# Reading a nanobody interface with Immunity protein 51

The target is Immunity protein 51 from Actinomycetes, possibly one domain of it: MTIKLHDFDGEHSLTLDVGGLAADAAVVDAEHEPNGYFWEGLVRFAWPDIAERLDFDSEAGMFCAVGSPSDLALLKTAVESVITSPEAVRDIIARAETSGFEFDD

The starting nanobody, numbered sequentially along its chain, is: QVQLVETGGGLVQPGGSLRLSCAASGFRVNKASVGWARQVPGKGLEWVSRILSNGRTYYQDSVKGRFTISRDNAKSTVYLQMNSLKPEDTAVYYCAKRVRSYYTVRLLWGQGTQVTVSS

Computed backbone of the complex, before any changes:
Amino acid sequence: MTIKLHDFDGEHSLTLDVGGLAADAAVVDAEHEPNGYFWEGLVRFAWPDIAERLDFDSEAGMFCAVGSPSDLALLKTAVESVITSPEAVRDIIARAETSGFEFDD
Amino acid sequence: QVQLVETGGGLVQPGGSLRLSCAASGFRVNKASVGWARQVPGKGLEWVSRILSNGRTYYQDSVKGRFTISRDNAKSTVYLQMNSLKPEDTAVYYCAKRVRSYYTVRLLWGQGTQVTVSS
Repeated sequence: MTIKLHDFDGEHSLTLDVGGLAADAAVVDAEHEPNGYFWEGLVRFAWPDIAERLDFDSEAGMFCAVGSPSDLALLKTAVESVITSPEAVRDIIARAETSGFEFDD
Repeated sequence: QVQLVETGGGLVQPGGSLRLSCAASGFRVNKASVGWARQVPGKGLEWVSRILSNGRTYYQDSVKGRFTISRDNAKSTVYLQMNSLKPEDTAVYYCAKRVRSYYTVRLLWGQGTQVTVSS
């Protein structure tokens, strides 16, 4: 229900339904909105090499990446590691803000 | 709720130009893949052009060099500039976006705008 790989007529995508995630409180505590745009920004900052090979089609209620099945499988593992870990998310946000990265949440 | 409203169609002579606008709400146009499709009389719906979130653009071969898709995130609008129009470009033009859920992908479009290219 939260994260899924898709094949819709040959278009491969990964979606993350936002809201109700273990890490949401850490995002809110850092004064960000835990929406699809926030998670897209986090992915772009934390995994730039994977993100560069993907396209994104996110909305406020859903993070979405489009690309090859192999890149999406890598992304799925990465996203799973952060949405279940408030500590990992806090660290990424702190590093992003120190570097001047702007989340588009 | 995602909403798309197309404007800018009309009657134009062969060789003329039109600029279509797609007013979007409920999402950020620079964070999505948005496109233009057209319904040509007697044919099915066909893609004309798309702009991806990363800014890459795609065009149907028959319109390359004549049509240009662009967007303005501040105005929440996607544009299709149509130059050197031909009678075969006559169609209802739709702005289109994929709407995604855990279970499905579907295409959302507005009411469309009529483009008629005729002497």

All structures and outcomes here are computed predictions, and none has been tested by experiment.

## CDR3 and the target's strands

True or false: R100Y/Y102D makes little difference to how the starting nanobody binds? False; predicted binding improves greatly. In the binder's CDR3, R100 forms salt bridges with the target's E11 and D57 and lies against D57 and C64. Y100 gives up the charge but hydrogen-bonds to D57 and extends the packing to the target's T15 and M62, a strand surface that seems to suit an aromatic ring.

Binder D102 trades the tyrosine's contacts with target M1 for a salt bridge to K4, despite the like charge of D17 nearby. The binder's V105 and L107 also settle against target H6 and F8, respectively. Credit cannot be divided between the substitutions, and both enter the parent, the design on which the next round builds.

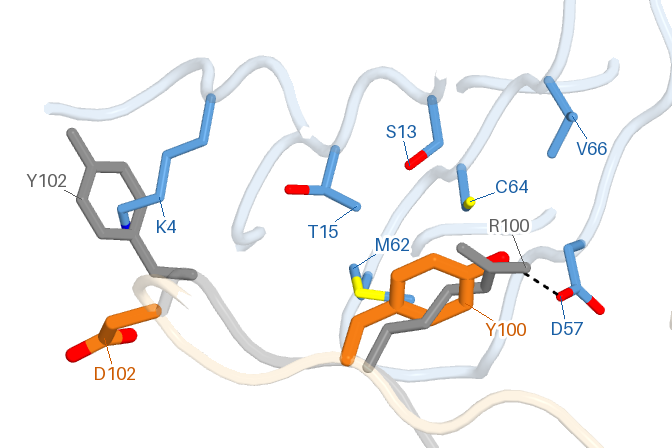
R100Y/Y102D, with old side chains in gray and new ones in orange, beside target residues including K4, T15, D57, M62 and C64 in blue. Throughout, dashed lines are the polar contacts of just the one model drawn; the discussion ignores those that don't recur across predictions.

## CDR1, CDR3 and the acidic patch

Does S33R/L107I bind more tightly or more loosely than the parent? More tightly, by prediction. In CDR1, S33 offers only a backbone hydrogen bond to the target's D57. R33 keeps it, rests against target D57 and V66, and forms salt bridges with E11 and D55, while binder K97 gains one with D57. Binder I107 touches target F8 as leucine does, so the long, positive arginine is the likelier contributor. Both substitutions are carried forward.

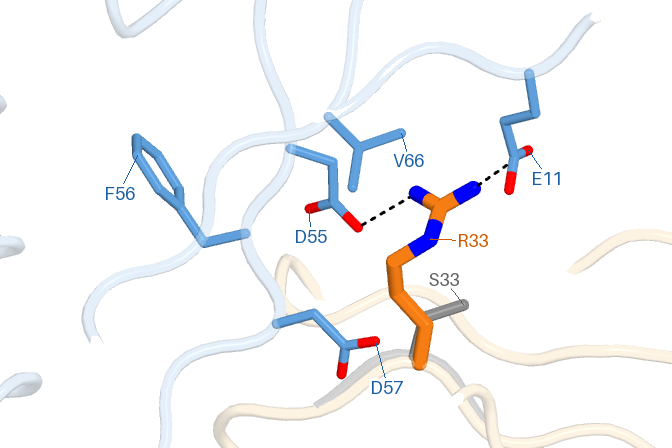
S33R beside the target's E11, D55, F56, D57 and V66.

Does R98D/Y100E outperform the parent? No, it is predicted to underperform badly, and no reliable bound arrangement emerges. In the parent, R98 pairs with target E11 and leans on F8, while Y100 covers target T15, D57, M62 and C64. Two new carboxylates would plausibly be repelled by E11 and D57, on top of the loss of the ring.

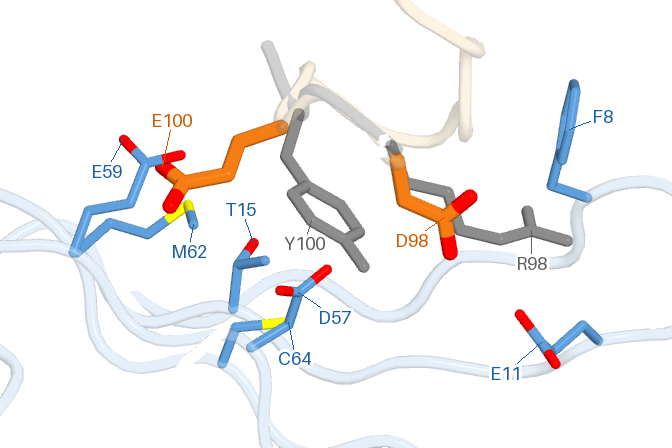
R98D/Y100E laid onto the parent's pose, near target F8, E11, D57 and M62.

Would ordering F27Y/Y100V give you a better binder? No, the prediction is a much worse one. Binder position 27 only grazes target Y37 with either ring. V100 still reaches target T15 and M62, but loses C64 and all contact with D57. Valine is probably too short for the site, although a cost from F27Y cannot be excluded.

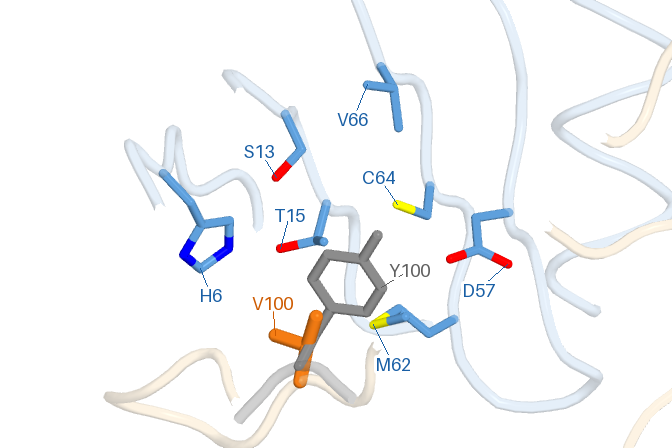
Y100V among the target's T15, D57, M62 and C64.

How, does R33D/S101K change binding? It erodes predicted binding. D33 loses the arginine's salt bridges and puts a negative charge beside the target's D55 and D57. In the binder's CDR2, S53 and N54 also lose backbone hydrogen bonds to D55. Binder position 101 hardly meets the target before or after, so charge reversal at 33 is the likelier cause.

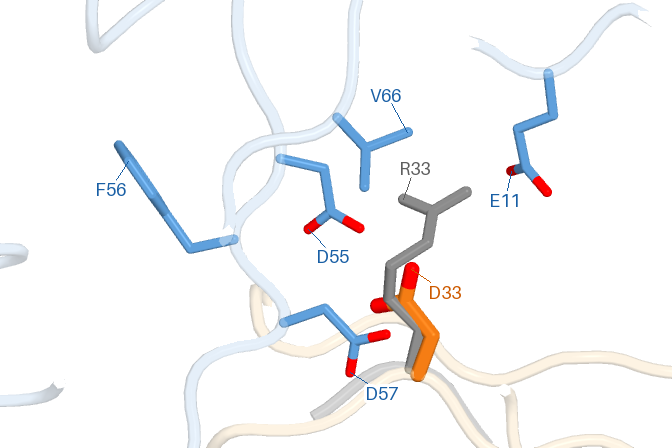
R33D facing the target's E11, D55 and D57.

True or false: R33H/R98I changes binding very little? False; modelled binding deteriorates sharply. H33 hydrogen-bonds to target D55 and the backbone of F56, and I98 keeps the packing against target F8, but the salt bridges of both arginines disappear. Binder Y100 also stops packing against target D57. Removing two positive charges at once may be more than this acidic surface tolerates.

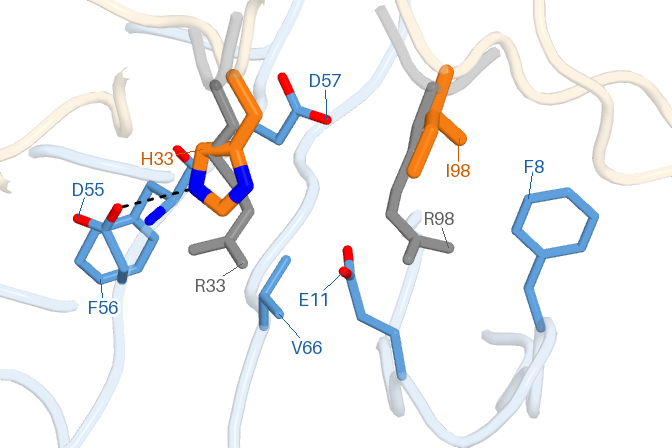
R33H/R98I with the target's F8, E11, D55, F56 and D57.

Can you tell whether N54T/R98K binds more tightly or more loosely than the parent? Neither; it is expected to bind about as well. The hydrogen bond from binder position 54 to target D55 uses the backbone, which threonine also supplies. K98 reproduces the arginine's packing against target F8 and its salt bridge with E11. The parent stays as it is.

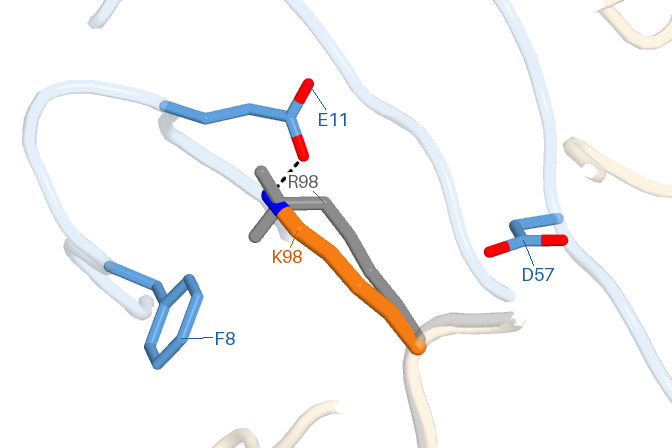
R98K next to the target's F8, E11 and D57.

Does R33K outperform the parent? No, it underperforms in the prediction. K33 keeps the salt bridge to target E11 and the backbone bond to D57, but loses the bridge to D55 and the packing against D57 and V66. Binder R50 and N54 also lose their links to E11 and D55, respectively. This lone substitution suggests that charge is not enough: arginine's broad, flat tip can engage more partners than lysine's amine.

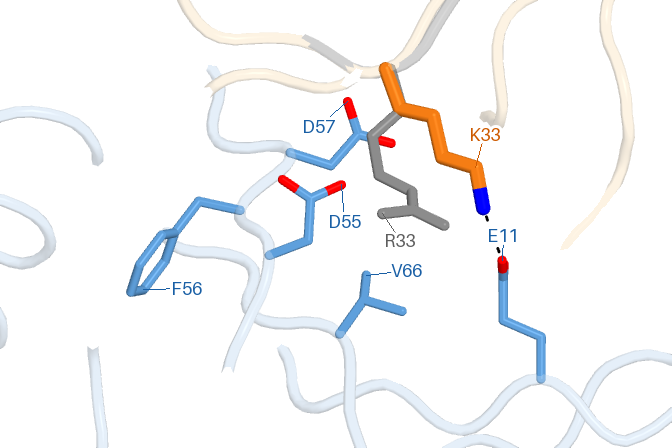
R33K near the target's E11, D55, D57 and V66.

## CDR1 at the target's helix, CDR3 on its strands

Would ordering R28L/R98M get you a better binder? No, a computed equivalent, and the parent is retained. L28 still lies against Y37 in the target's helix but drops the hydrogen bond to the backbone of target D104. M98 keeps contact with target F8 without the salt bridge to E11. Neither lost interaction appears essential, unless the two substitutions offset each other.

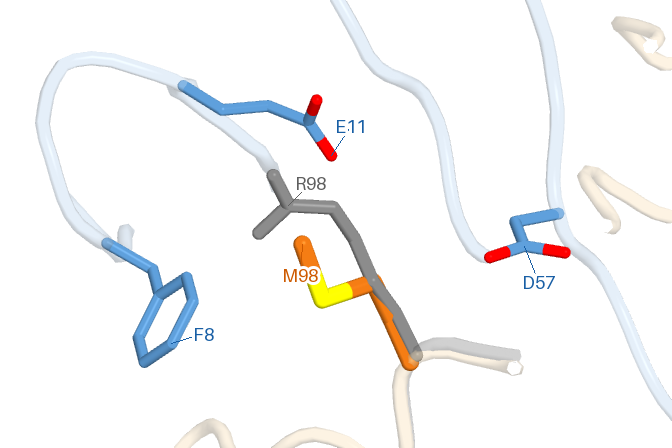
R98M beside the target's F8, E11 and D57.

What does F27P/R106K do to binding? It severely erodes predicted binding, leaving no trustworthy placement on the target. In the parent, F27 only brushes target Y37 and E59, and R106 only brushes target F8, so the contacts do not explain the result. One possibility is that proline, which restricts the backbone and removes a bulky ring, distorts CDR1.

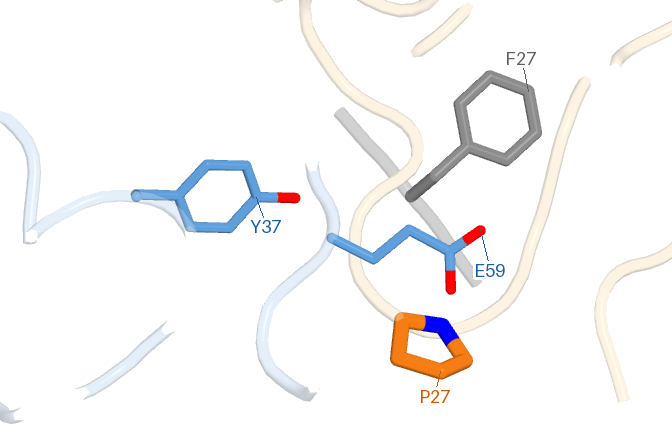
F27P laid onto the parent's pose, with the target's Y37 and E59.

True or false: K31Q/Y100K leaves binding nearly unchanged? False; it deteriorates greatly in the prediction, and the complex has no dependable geometry. The parent's K31 rests on target Y37 and forms salt bridges with E40 and D104, which neutral glutamine cannot make. K100 replaces the ring covering target T15, M62 and C64 with a flexible, charged chain. Either loss could be responsible.

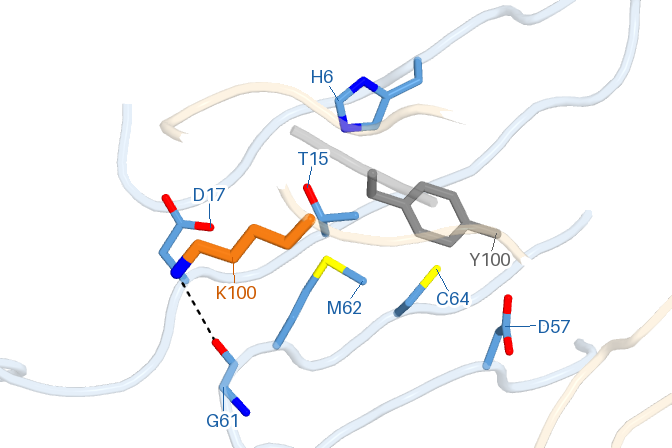
Y100K among the target's T15, D17, D57, M62 and C64.

Does Y100W hold the target more tightly or more loosely than the parent does? Far more loosely, as modelled. W100 still covers target T15, M62 and C64 and adds H6 and S13, but it loses both the packing and the hydrogen bond with D57. Binder V105 also parts from target H6. With nothing else substituted, this round suggests that tyrosine's fit and its hydroxyl matter more than extra ring surface.

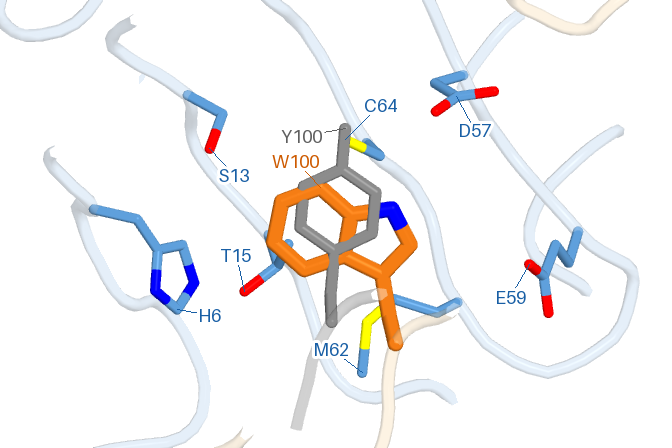
Y100W against the target's H6, S13, T15, D57, M62 and C64.

## Around the target's F8, E11 and D55

Does R33H/D102W outperform the parent? No, it is predicted to underperform. The parent's D102 by now only skims target K4 and H6, whereas W102 spreads along the target's M1 to K4. H33, however, lacks the arginine's salt bridges to target E11 and D55 and its contact with V66, and binder S53 and N54 lose their backbone bonds to D55. The added packing apparently fails to make up for this.

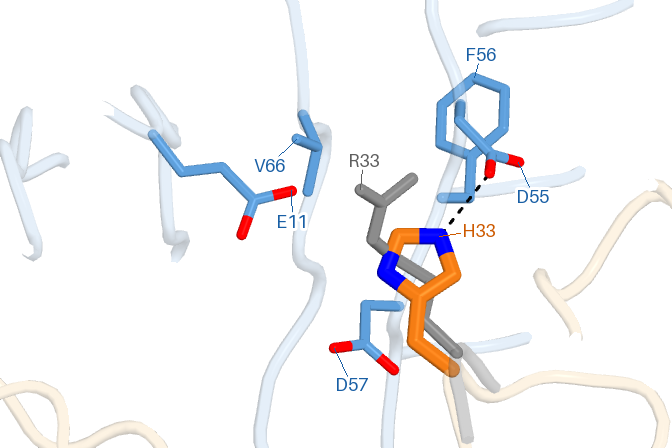
R33H beside the target's E11, D55, D57 and V66.

Would ordering R98N give you a better binder? Yes, the prediction is a better one, and it becomes the parent. N98 replaces the arginine's salt bridge to target E11 with a hydrogen bond and gives up the packing against F8. The contacts alone do not account for a gain. Perhaps, with binder R33 and R50 already paired to E11, a compact neutral amide fits more easily than another long, positive side chain.

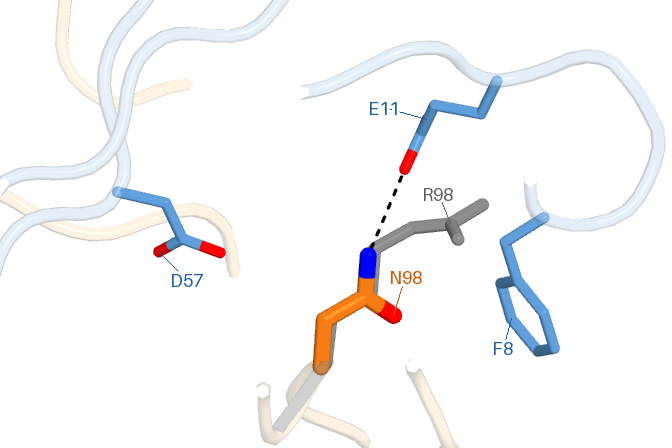
R98N with the target's F8, E11 and D57.

How does R33K/V105D change binding? It erodes computed binding heavily, and no convincing complex results. R33K has already proved costly alone, where it loses the bridge to target D55. V105D additionally puts a carboxylate where valine lies against target H6 and F8. Burying a charge against those rings is likely unfavorable and may explain the larger drop.

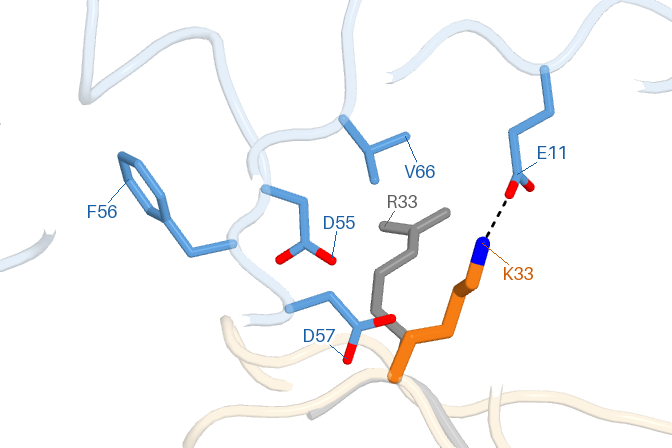
R33K facing the target's E11, D55, F56, D57 and V66.

True or false: N98D/I107L has very little effect? False; predicted binding deteriorates. Aspartate is about the size of asparagine, but it exchanges the hydrogen bond to target E11 for a negative charge close to E11 and D57. L107 also makes only glancing contact with target F8, where isoleucine packs against it. Repulsion seems the likelier cause, though both may contribute.

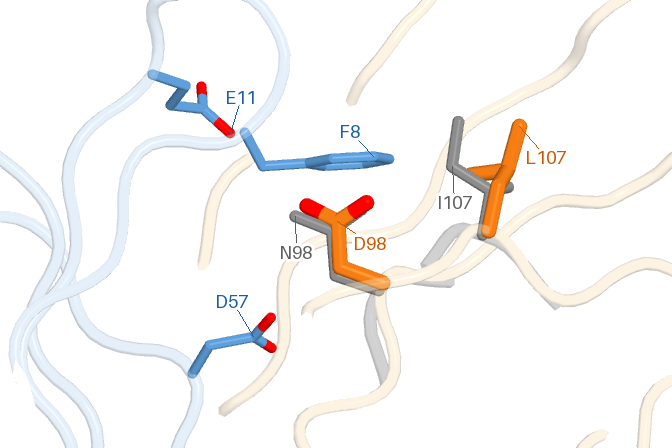
N98D/I107L near the target's F8, E11 and D57.

Would you say R33D/R106A binds more tightly or more loosely than the parent? Much more loosely, by prediction, with no well-defined bound position. Aspartate again replaces the arginine that bridges target E11 and D55, presumably turning attraction into repulsion. Binder R106 scarcely touches target F8, so its contacts do not explain why this round fares worse than the earlier one with R33D. This variant also lacks R98, and the combined loss of positive charge may matter.

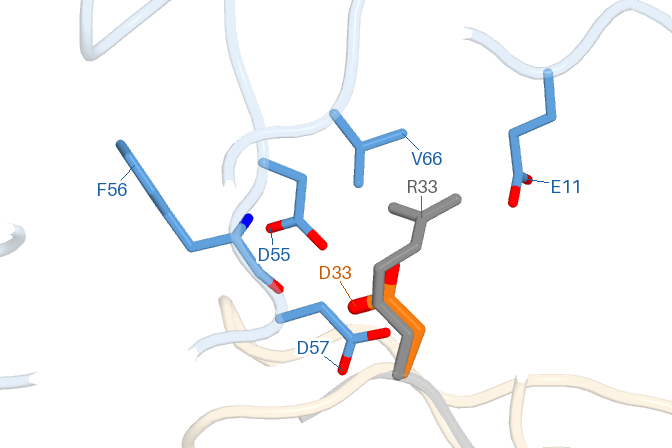
R33D among the target's E11, D55, D57 and V66.

Does L52Y/I107P outperform the parent? No, it is expected to underperform. In CDR2, Y52 lies against target D55 just as leucine does. P107, however, has no lasting contact with the target, whereas isoleucine packs against its F8. That loss, or proline's constraint on the CDR3 backbone, is the more plausible cause.

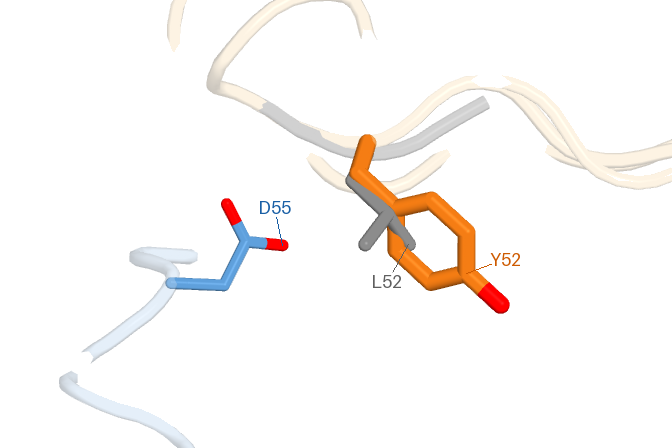
L52Y beside the target's D55.

Would ordering N98S/Y100F improve on the parent? No, it gives a worse binder in the prediction. S98 barely reaches target E11 and loses the hydrogen bond. F100 keeps target T15, M62 and C64 and adds H6, but without the hydroxyl it no longer engages D57. Each substitution removes a hydrogen bond to an acidic residue, so the blame cannot be assigned to just one.

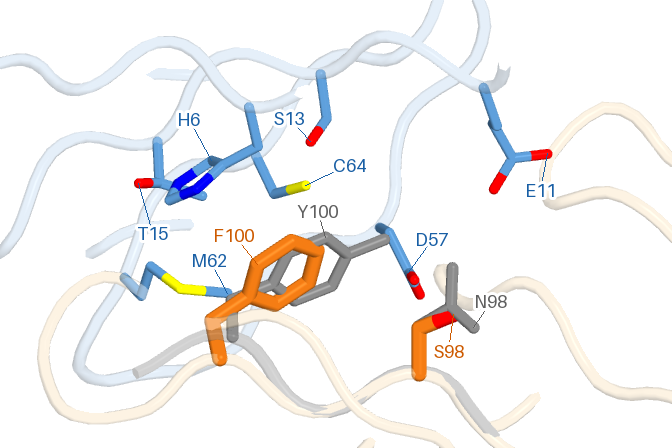
N98S/Y100F with the target's E11, T15, D57, M62 and C64.

## The whole interface

The best design of the series carries S33R/R98N/R100Y/Y102D/L107I. It is predicted to bind far better than the start, through a confidently modelled interface.

Its sequence is: QVQLVETGGGLVQPGGSLRLSCAASGFRVNKARVGWARQVPGKGLEWVSRILSNGRTYYQDSVKGRFTISRDNAKSTVYLQMNSLKPEDTAVYYCAKNVYSDYTVRILWGQGTQVTVSS

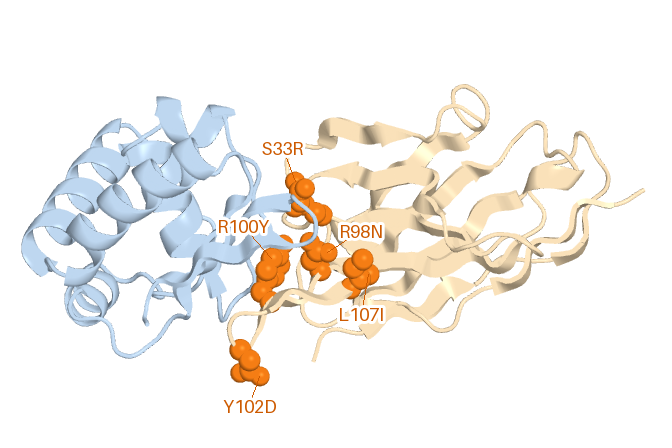
The final complex, with the target in pale blue, the binder in pale orange and the side chains that differ from the start as orange spheres.

The predictions favor a binder that engages both the target's acidic patch of E11, D55 and D57 and the neighboring strand surface of T15, M62 and C64. Binder positions 33 and 100 appear to carry this interface. At 33 they favor arginine, which reaches all three acids and which even lysine does not replace. At 100 they favor tyrosine, whose ring covers the strands while it hydrogen-bonds to D57. At 98, neutral asparagine does best, while arginine, lysine and methionine appear roughly interchangeable.

Around this core, the favored design keeps hydrophobic V105 and I107 against target F8, K31 paired with target E40 and D104, and K97 paired with target D57 and E59. Its CDR2 hydrogen-bonds to target D55. These roles are less certain, because no round isolates them.

The predictions argue against acidic side chains at binder positions 33, 98, 100 and 105, and against every tested alternative to Y100. More tentatively, they also disfavor proline at 27 or 107.